The starting design was a 92-residue minibinder directed against a divergent AAA domain protein from Fusobacteriales.

Target sequence: MNNRIKFLVSSSENQYLERKSARIEPLDILKHLVAFANADGGSLVIGVEDNGEVTGFNTSKAHKIEEFKNISLVKLKDTPLLAKYEIFDVKNKNKEEDKILVISVEPVYDKVIKSYDNNVYF

Starting binder: SRAERIAKRLEKFLEKAKKLKLKDIFVEINGKEMTIEEAVKELEKIIKEGKKADITLFAEPGGLAFWAFLIEPEAARLVKRVLKKRIERENQ

Co-folded model of the target and the binder:
Amino acid sequence: MNNRIKFLVSSSENQYLERKSARIEPLDILKHLVAFANADGGSLVIGVEDNGEVTGFNTSKAHKIEEFKNISLVKLKDTPLLAKYEIFDVKNKNKEEDKILVISVEPVYDKVIKSYDNNVYF
Amino acid sequence: SRAERIAKRLEKFLEKAKKLKLKDIFVEINGKEMTIEEAVKELEKIIKEGKKADITLFAEPGGLAFWAFLIEPEAARLVKRVLKKRIERENQ
């Protein structure tokens, strides 16, 4: 397991790193991305549980990676938010080949970003 | 400027890592993992070639991370300067 994946899965505390199951509704990630943009930036990891368990995208209840990427691209298209999308190949909790998605966001300087719902998140 | 704000954020990241006594700092530039020393050389190449760069730093243990998209040439130059200062300080 490379150092980046170990960090993403195993770090216990940081206001720069959030983890979400791929079973979460894709729209619900947007508040986390907006919060990062309004604070000091950060990364959202999808496919890893809060406790570090790698559930990935291959469970029947997981939404597809494309849904998470597309919702952020579509719903944040008019914001000055800069994001990076990374897909890592991992072994899931069942020792099967799987993936995780990482969305990293720079802070936006000099303005407050609202989500599609017109709410501000920090 | 945006470049100066990126450099200041990087300084804060390195300062927090030192305060938390995190000695293992990893760098990725355009997805390739390397040391801080290697990152300075990679940034020199990126600056010379006039290219954009994606840089991530993360420190272990403790979960401290930094990401920036180095769009402007000045951003890469300032980030390189901050990393060089860190190397010089660590060599003393």

Nothing was measured in the lab: the structures were computed, and every outcome is a prediction drawn from them.

The binder lay with its sheet against the target. On its third strand, Phe58 met target Asn3, Arg4 and Phe7, while Asp54 formed a salt bridge with target Lys84. Its fourth strand made backbone hydrogen bonds to target Asn14 and Glu106, and arginines on its first helix reached the target loop around Glu106 and Tyr109. Each variant was built on and compared with the best design so far, called the reference.

## Variant 1: position 67

Binder tryptophan 67, on the fourth strand, was changed to asparagine. Its ring had covered target residues 82 to 84 and 104 to 106. The variant was predicted to bind far better and became the reference. Asn67 only brushed the target, but binder Phe69 gained contact with target Lys84, and binder Glu33 hydrogen-bonded to the backbone of target Asn3 and Arg4. Removing the bulky ring probably let the sheet settle closer.

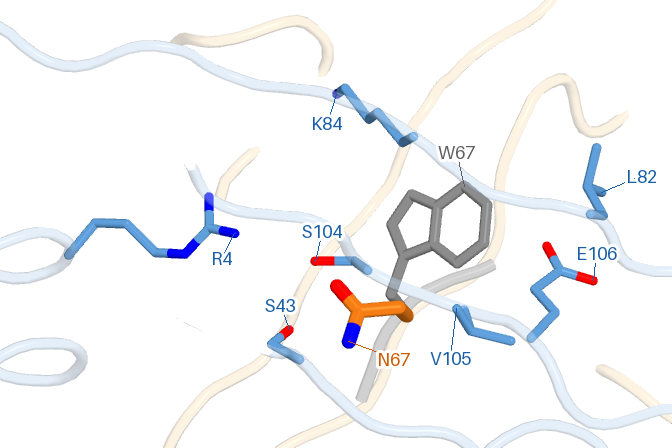
Tryptophan 67 (gray) to asparagine (orange), with target residues including Lys84, Ser104 and Glu106 in blue. The close-ups each come from a single predicted structure, whose polar contacts are dashed; only those that persist from model to model count as bonds in the text.

## Variant 2: position 47

Isoleucine 47 to valine shortened a residue in the binder's second helix that had no lasting target contact. The ranking was essentially unchanged, and the reference stayed. Valine did not engage the target either.

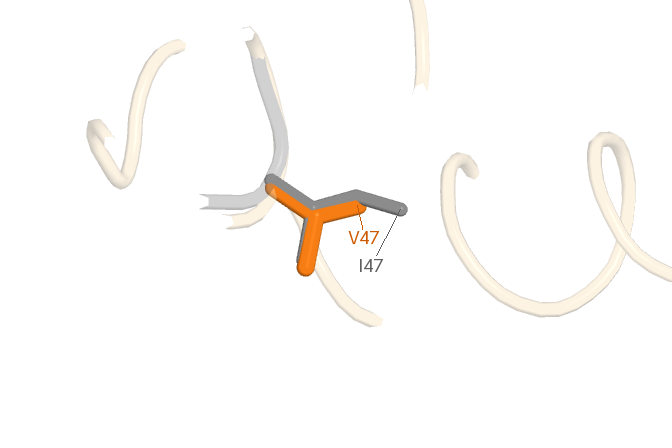
Isoleucine 47 to valine, with no target residue near enough to show.

## Variant 3: position 54

Aspartate 54 to lysine reversed the binder charge paired with target Lys84. This variant ranked far lower. It could not be placed reliably on the target, so its contacts are unknown, but turning a salt bridge into a repulsion is the likely cause.

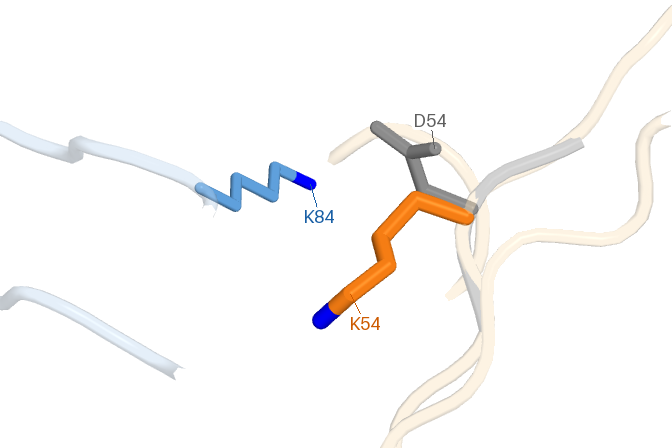
Aspartate 54 to lysine, overlaid on the reference pose beside target Lys84.

## Variant 4: position 59

On the binder's third strand, alanine 59, which grazed target Phe7, was changed to proline. Predicted binding was weaker. Proline kept that light touch, but contacts shifted elsewhere, and binder Phe69 lost target Ser104 and Val105. With its constrained backbone and missing amide hydrogen, proline may have distorted the strand.

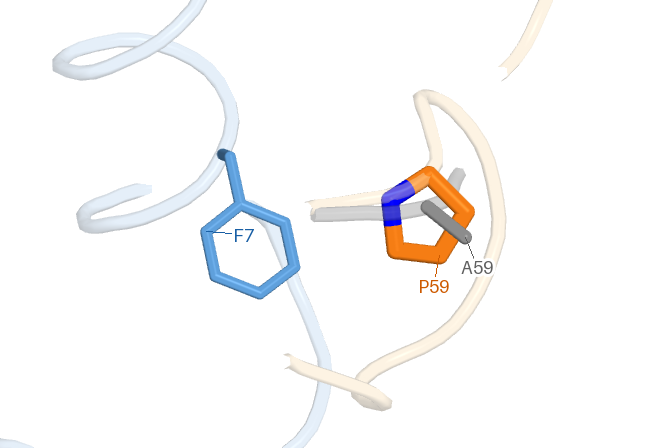
Alanine 59 to proline, near target Phe7.

## Variant 5: position 68

Alanine 68 to tyrosine enlarged a fourth-strand binder residue that just reached target Glu106. The result was a poorer predicted binder. Tyrosine lay against target Glu106 and Pro107 and hydrogen-bonded to Tyr109, while binder Arg9 lost its hold on Pro107 and Tyr109. The new contacts seem to have displaced useful ones.

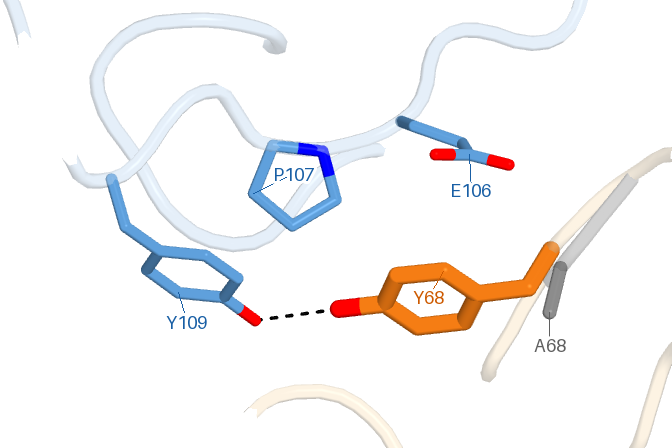
Alanine 68 to tyrosine, with target Glu106, Pro107 and Tyr109.

## Variant 6: position 58

Phenylalanine 58 to tyrosine added a hydroxyl to the binder ring seated on target Asn3, Arg4 and Phe7. It was predicted to bind worse. The ring kept its neighbours and gained a hydrogen bond to the Arg4 backbone, but binder Glu33 lost its bonds to the Asn3 and Arg4 backbone, apparently a poor exchange.

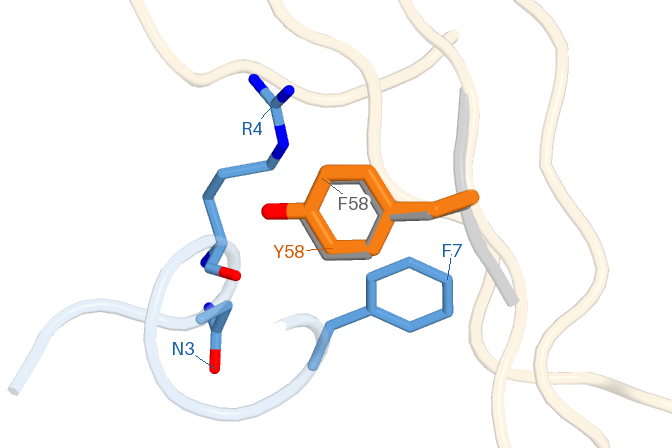
Phenylalanine 58 to tyrosine, against target Asn3, Arg4 and Phe7.

## Variant 7: position 56

Binder threonine 56, a third-strand residue that by now only skimmed target Arg4, was changed to isoleucine. The variant ranked level with the reference and was not kept. Isoleucine leaned more fully on Arg4, without evident benefit.

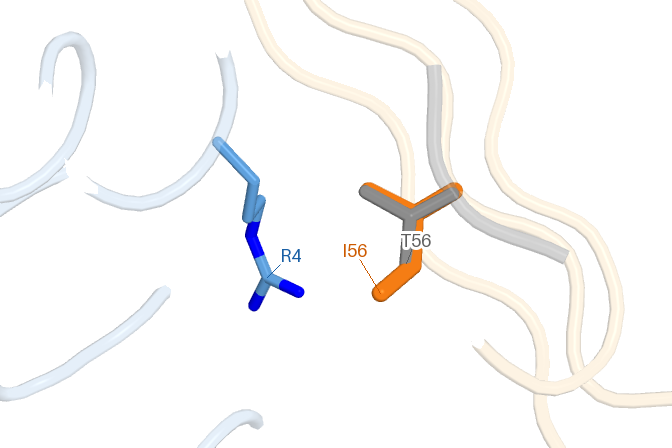
Threonine 56 to isoleucine, beside target Arg4.

## Variant 8: position 63

Glycine 63 to asparagine added a side chain where the binder's fourth strand made a backbone hydrogen bond to target Asn14. It ranked lower. That bond survived, and asparagine added another to target Ser11, so the contacts do not explain the drop. The backbone may need glycine's flexibility here.

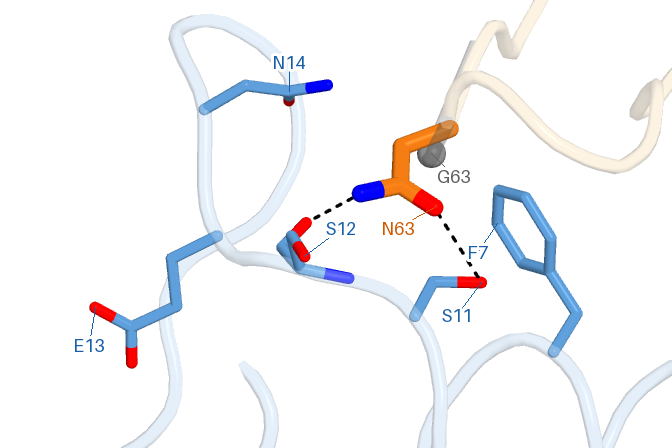
Glycine 63 to asparagine, with target Phe7 and Ser11 through Asn14.

## Variant 9: positions 58 and 65

Two binder edits came together, phenylalanine 58 to tyrosine and alanine 65 to proline. Both old residues rested on target Phe7, with Phe58 also meeting Asn3 and Arg4. The variant was predicted to bind much more weakly. Pro65 added contact with target Tyr16, while Tyr58 again bonded to the Arg4 backbone as binder Glu33 lost it. A proline in the fourth strand may have compounded tyrosine's cost.

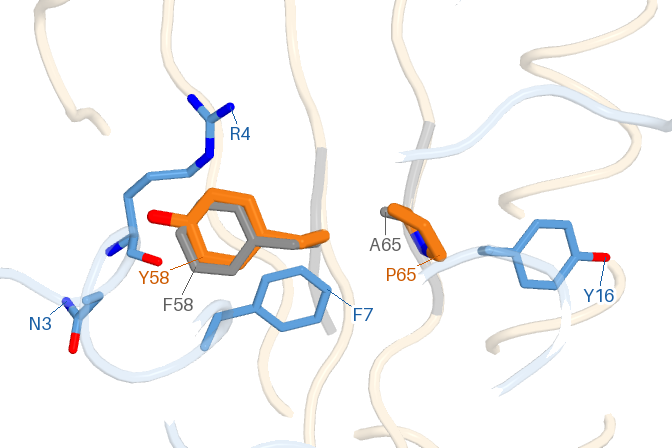
Phenylalanine 58 to tyrosine and alanine 65 to proline, with target Asn3, Arg4, Phe7 and Tyr16.

## Variant 10: positions 60 and 65

Glutamate 60 to proline, in a binder loop, was combined with alanine 65 to methionine. Each old residue contacted target Phe7. This was a better predicted binder, and both edits entered the reference. Pro60 stayed on Phe7, and Met65 stretched across target Phe7, Tyr16, Leu17, Gly42 and Ser43. Binder Pro61 and Gly62 gained backbone hydrogen bonds to target Ser11. Methionine may have filled spare room and proline steadied the loop, but neither was tested alone.

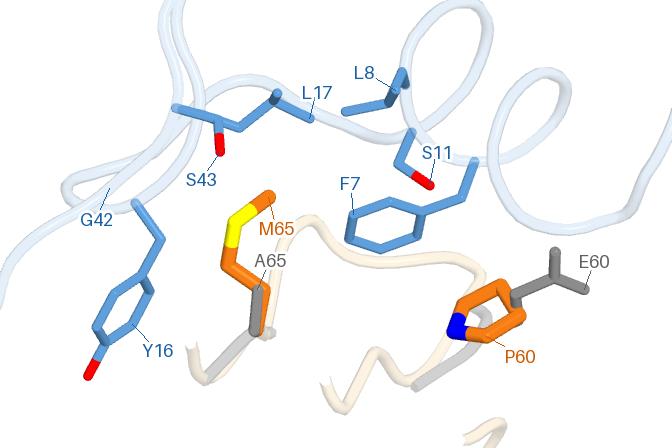
Glutamate 60 to proline and alanine 65 to methionine, with target residues including Phe7, Ser11, Tyr16 and Ser43.

## Variant 11: position 69

Binder phenylalanine 69 was changed to aspartate. From the fourth strand, its ring had spanned target Leu82, Lys84, Ser104, Val105 and Glu106. Predicted binding was far worse. At this position only the backbone hydrogen bond to Glu106 remained. The edit probably suffered from both lost packing and a negative charge near that glutamate.

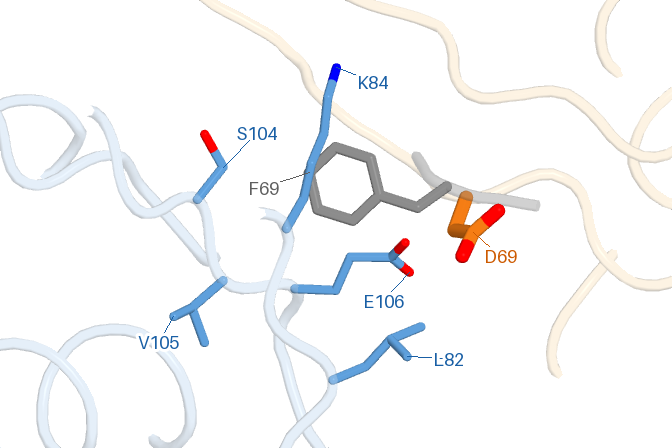
Phenylalanine 69 to aspartate, with target Leu82, Lys84 and Ser104 through Glu106.

## Variant 12: positions 16 and 58

Lysine 16 to tyrosine, in the binder's first helix, accompanied phenylalanine 58 to leucine. The lysine had hydrogen-bonded to target Tyr16, and the phenylalanine had covered target Asn3, Arg4 and Phe7. The pair ranked much lower. The new tyrosine scarcely met target Tyr16, leucine no longer reached Asn3, and the binder loop's bonds to target Ser11 disappeared. Either edit could have been responsible.

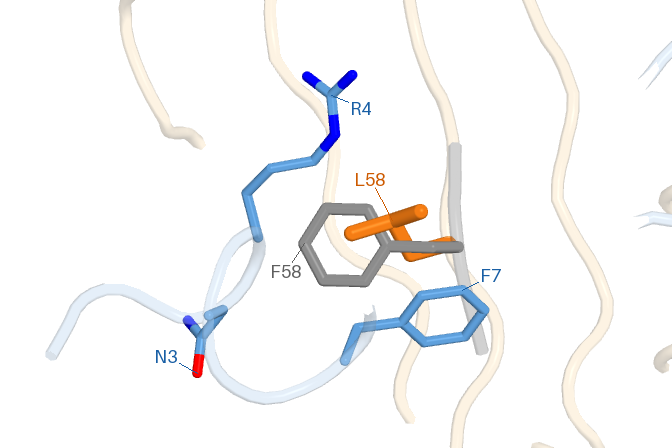
Phenylalanine 58 to leucine, with target Asn3, Arg4 and Phe7.

## Variant 13: position 67

Asparagine 67 to arginine replaced a binder residue in light contact with target Gly42, Ser43, Ser104 and Glu106. It gave a far poorer predicted binder. Arginine formed a salt bridge with target Glu86 and a hydrogen bond to Ser104, but lay close to the target's positive Arg4 and Lys84. Repulsion and renewed bulk plausibly outweighed the gains.

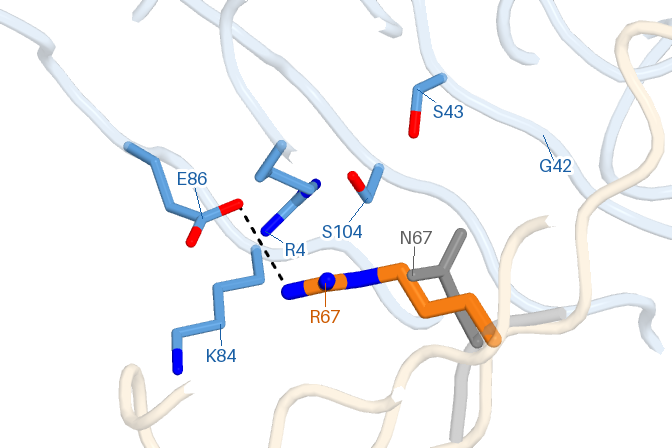
Asparagine 67 to arginine, with target residues including Arg4, Lys84, Glu86 and Ser104.

## Variant 14: positions 9 and 69

The binder edits were arginine 9 to tyrosine and phenylalanine 69 to methionine. Arg9 had paired with target Glu106 and rested on Pro107 and Tyr109, while Phe69 covered the patch around target Lys84 and Val105. Predicted binding hardly moved, and the reference stood. Tyr9 kept the packing without the salt bridge, and Met69 lay on target Leu82, Ala83 and Lys84. Both may be adequate substitutes, or their effects may have cancelled.

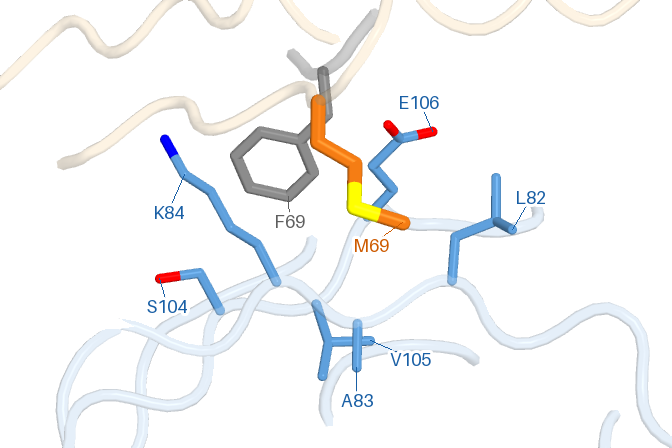
Phenylalanine 69 to methionine, with target Leu82 through Lys84 and Ser104 through Glu106.

## Variant 15: position 22

Leucine 22 to aspartate altered a binder loop residue with no persistent target contact. The variant ranked higher and became the reference. Aspartate also stayed clear of the target. Elsewhere, binder Glu28 settled against target Arg4 and binder Phe69 against target Ala83, while the bonds to target Ser11 were lost and binder Leu64 eased off target Tyr16. These shifts give no clear explanation, and the effect was presumably indirect.

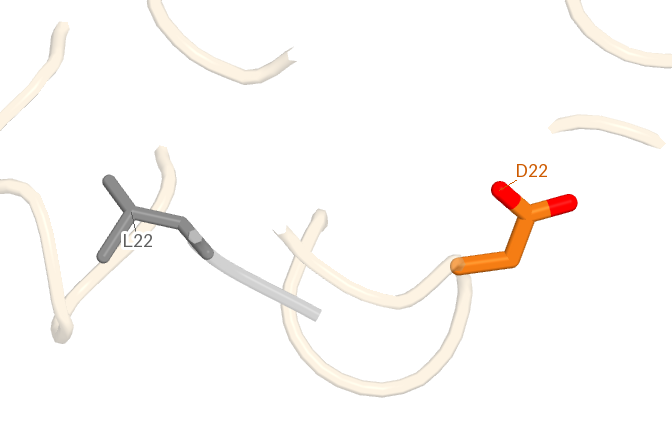
Leucine 22 to aspartate, with the earlier binder overlaid on the new pose and no target residue near enough to show.

## Variant 16: positions 60 and 64

Proline 60 to valine was paired with leucine 64 to tyrosine. Binder Pro60 had sat on target Phe7, and binder Leu64 had grazed Phe7 and Tyr16. The variant was predicted to bind more weakly. Valine made only marginal contact with Phe7, and tyrosine gained nothing over leucine. Losing proline's packing may have mattered, though the edits were not separated.

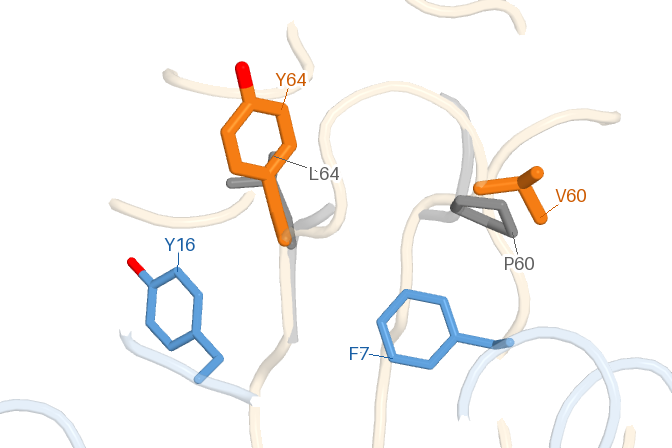
Proline 60 to valine and leucine 64 to tyrosine, near target Phe7 and Tyr16.

## Variant 17: position 68

Binder alanine 68, still lightly touching target Glu106, was changed to leucine. This ranked far below the reference. Leucine made no fuller contact, and despite some gains elsewhere, binder Arg9 lost its salt bridge to Glu106. As with tyrosine, a larger side chain here seems to have disturbed Arg9.

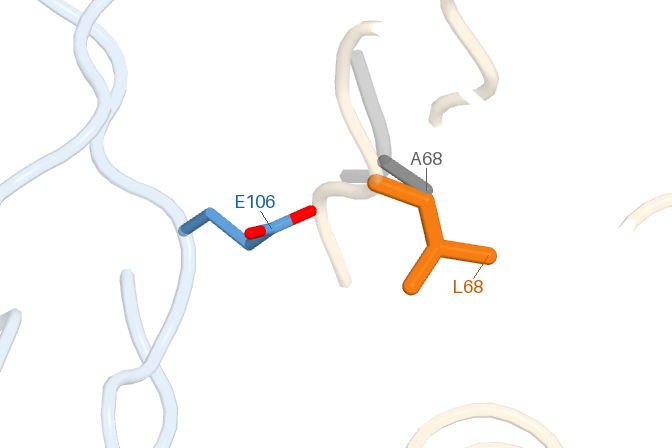
Alanine 68 to leucine, beside target Glu106.

## Variant 18: positions 26 and 69

Phenylalanine 26 to leucine and phenylalanine 69 to leucine removed two binder rings. Phe26, on the first strand, had touched target Asn3, and Phe69 had covered target residues 82 to 84 and 104 to 106. Binding was predicted to be much weaker. Leu26 still met Asn3, whereas Leu69 kept only its backbone bond to Glu106. That points to position 69, without excluding a cost at 26.

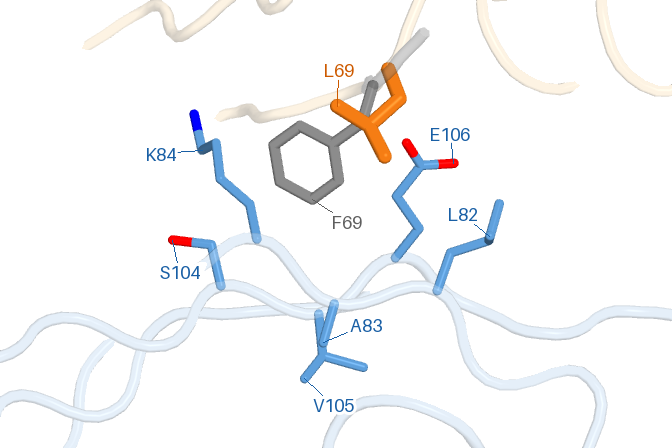
Phenylalanine 69 to leucine, with target Leu82 through Lys84 and Ser104 through Glu106.

## Variant 19: position 58

Phenylalanine 58 to tyrosine was tried on the current reference, where the binder ring still lay on target Asn3, Arg4 and Phe7. Once more it ranked lower. Tyrosine bonded to the Arg4 backbone, while binder Glu33 lost that bond and binder Glu28 lost its packing against Arg4. The repeated pattern suggests that the hydroxyl competed with Glu33.

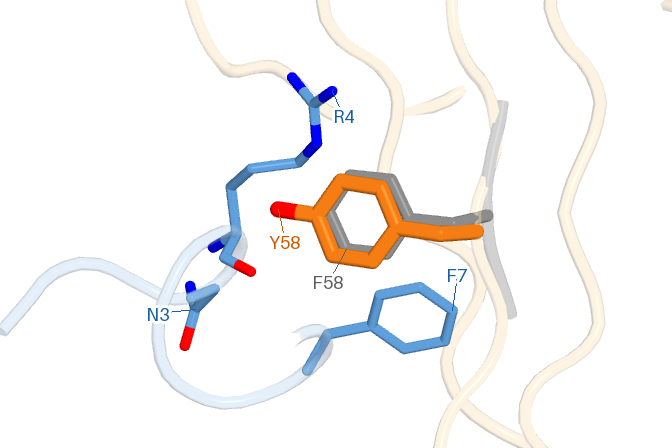
Phenylalanine 58 to tyrosine, with target Asn3, Arg4 and Phe7.

## The final design

The best design was variant 15, which had a confidently modelled interface and was predicted to bind far better than the start. It carried tryptophan 67 to asparagine, glutamate 60 to proline, alanine 65 to methionine and leucine 22 to aspartate.

Final binder: SRAERIAKRLEKFLEKAKKLKDKDIFVEINGKEMTIEEAVKELEKIIKEGKKADITLFAPPGGLMFNAFLIEPEAARLVKRVLKKRIERENQ

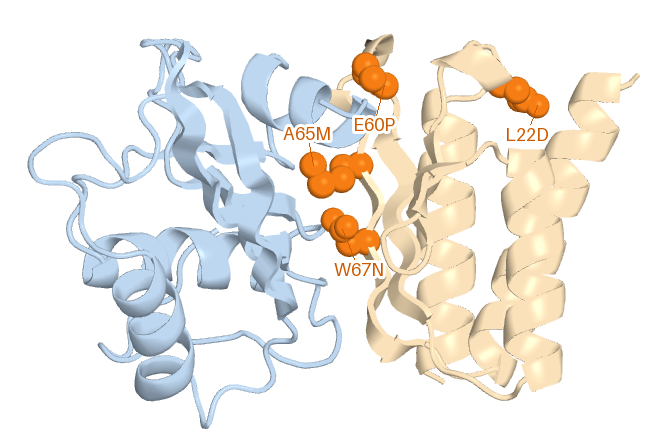
The final complex, with the target pale blue, the binder pale orange and side chains that differ from the start as orange spheres.

The predictions favor a binder sheet with hydrophobic side chains on two target patches. Around target Phe7, they favor phenylalanine at binder position 58, supported by Pro60 and Met65 together. Across target residues 82 to 84 and 104 to 106, they favor a large hydrophobic residue at binder position 69, where phenylalanine covered the most and methionine was tolerated alongside Tyr9.

Around these patches, the predictions favor keeping binder Asp54 opposite target Lys84 and leaving binder Glu33 free to bond with target Asn3 and Arg4. They also favor compact residues on the binder's fourth strand (Gly63, Asn67 and Ala68) and, away from the interface, Asp22. They weigh against positive charge at binder positions 54 or 67, bulk at 67 or 68, aspartate at 69, tyrosine at 58 and proline within the contacting strands.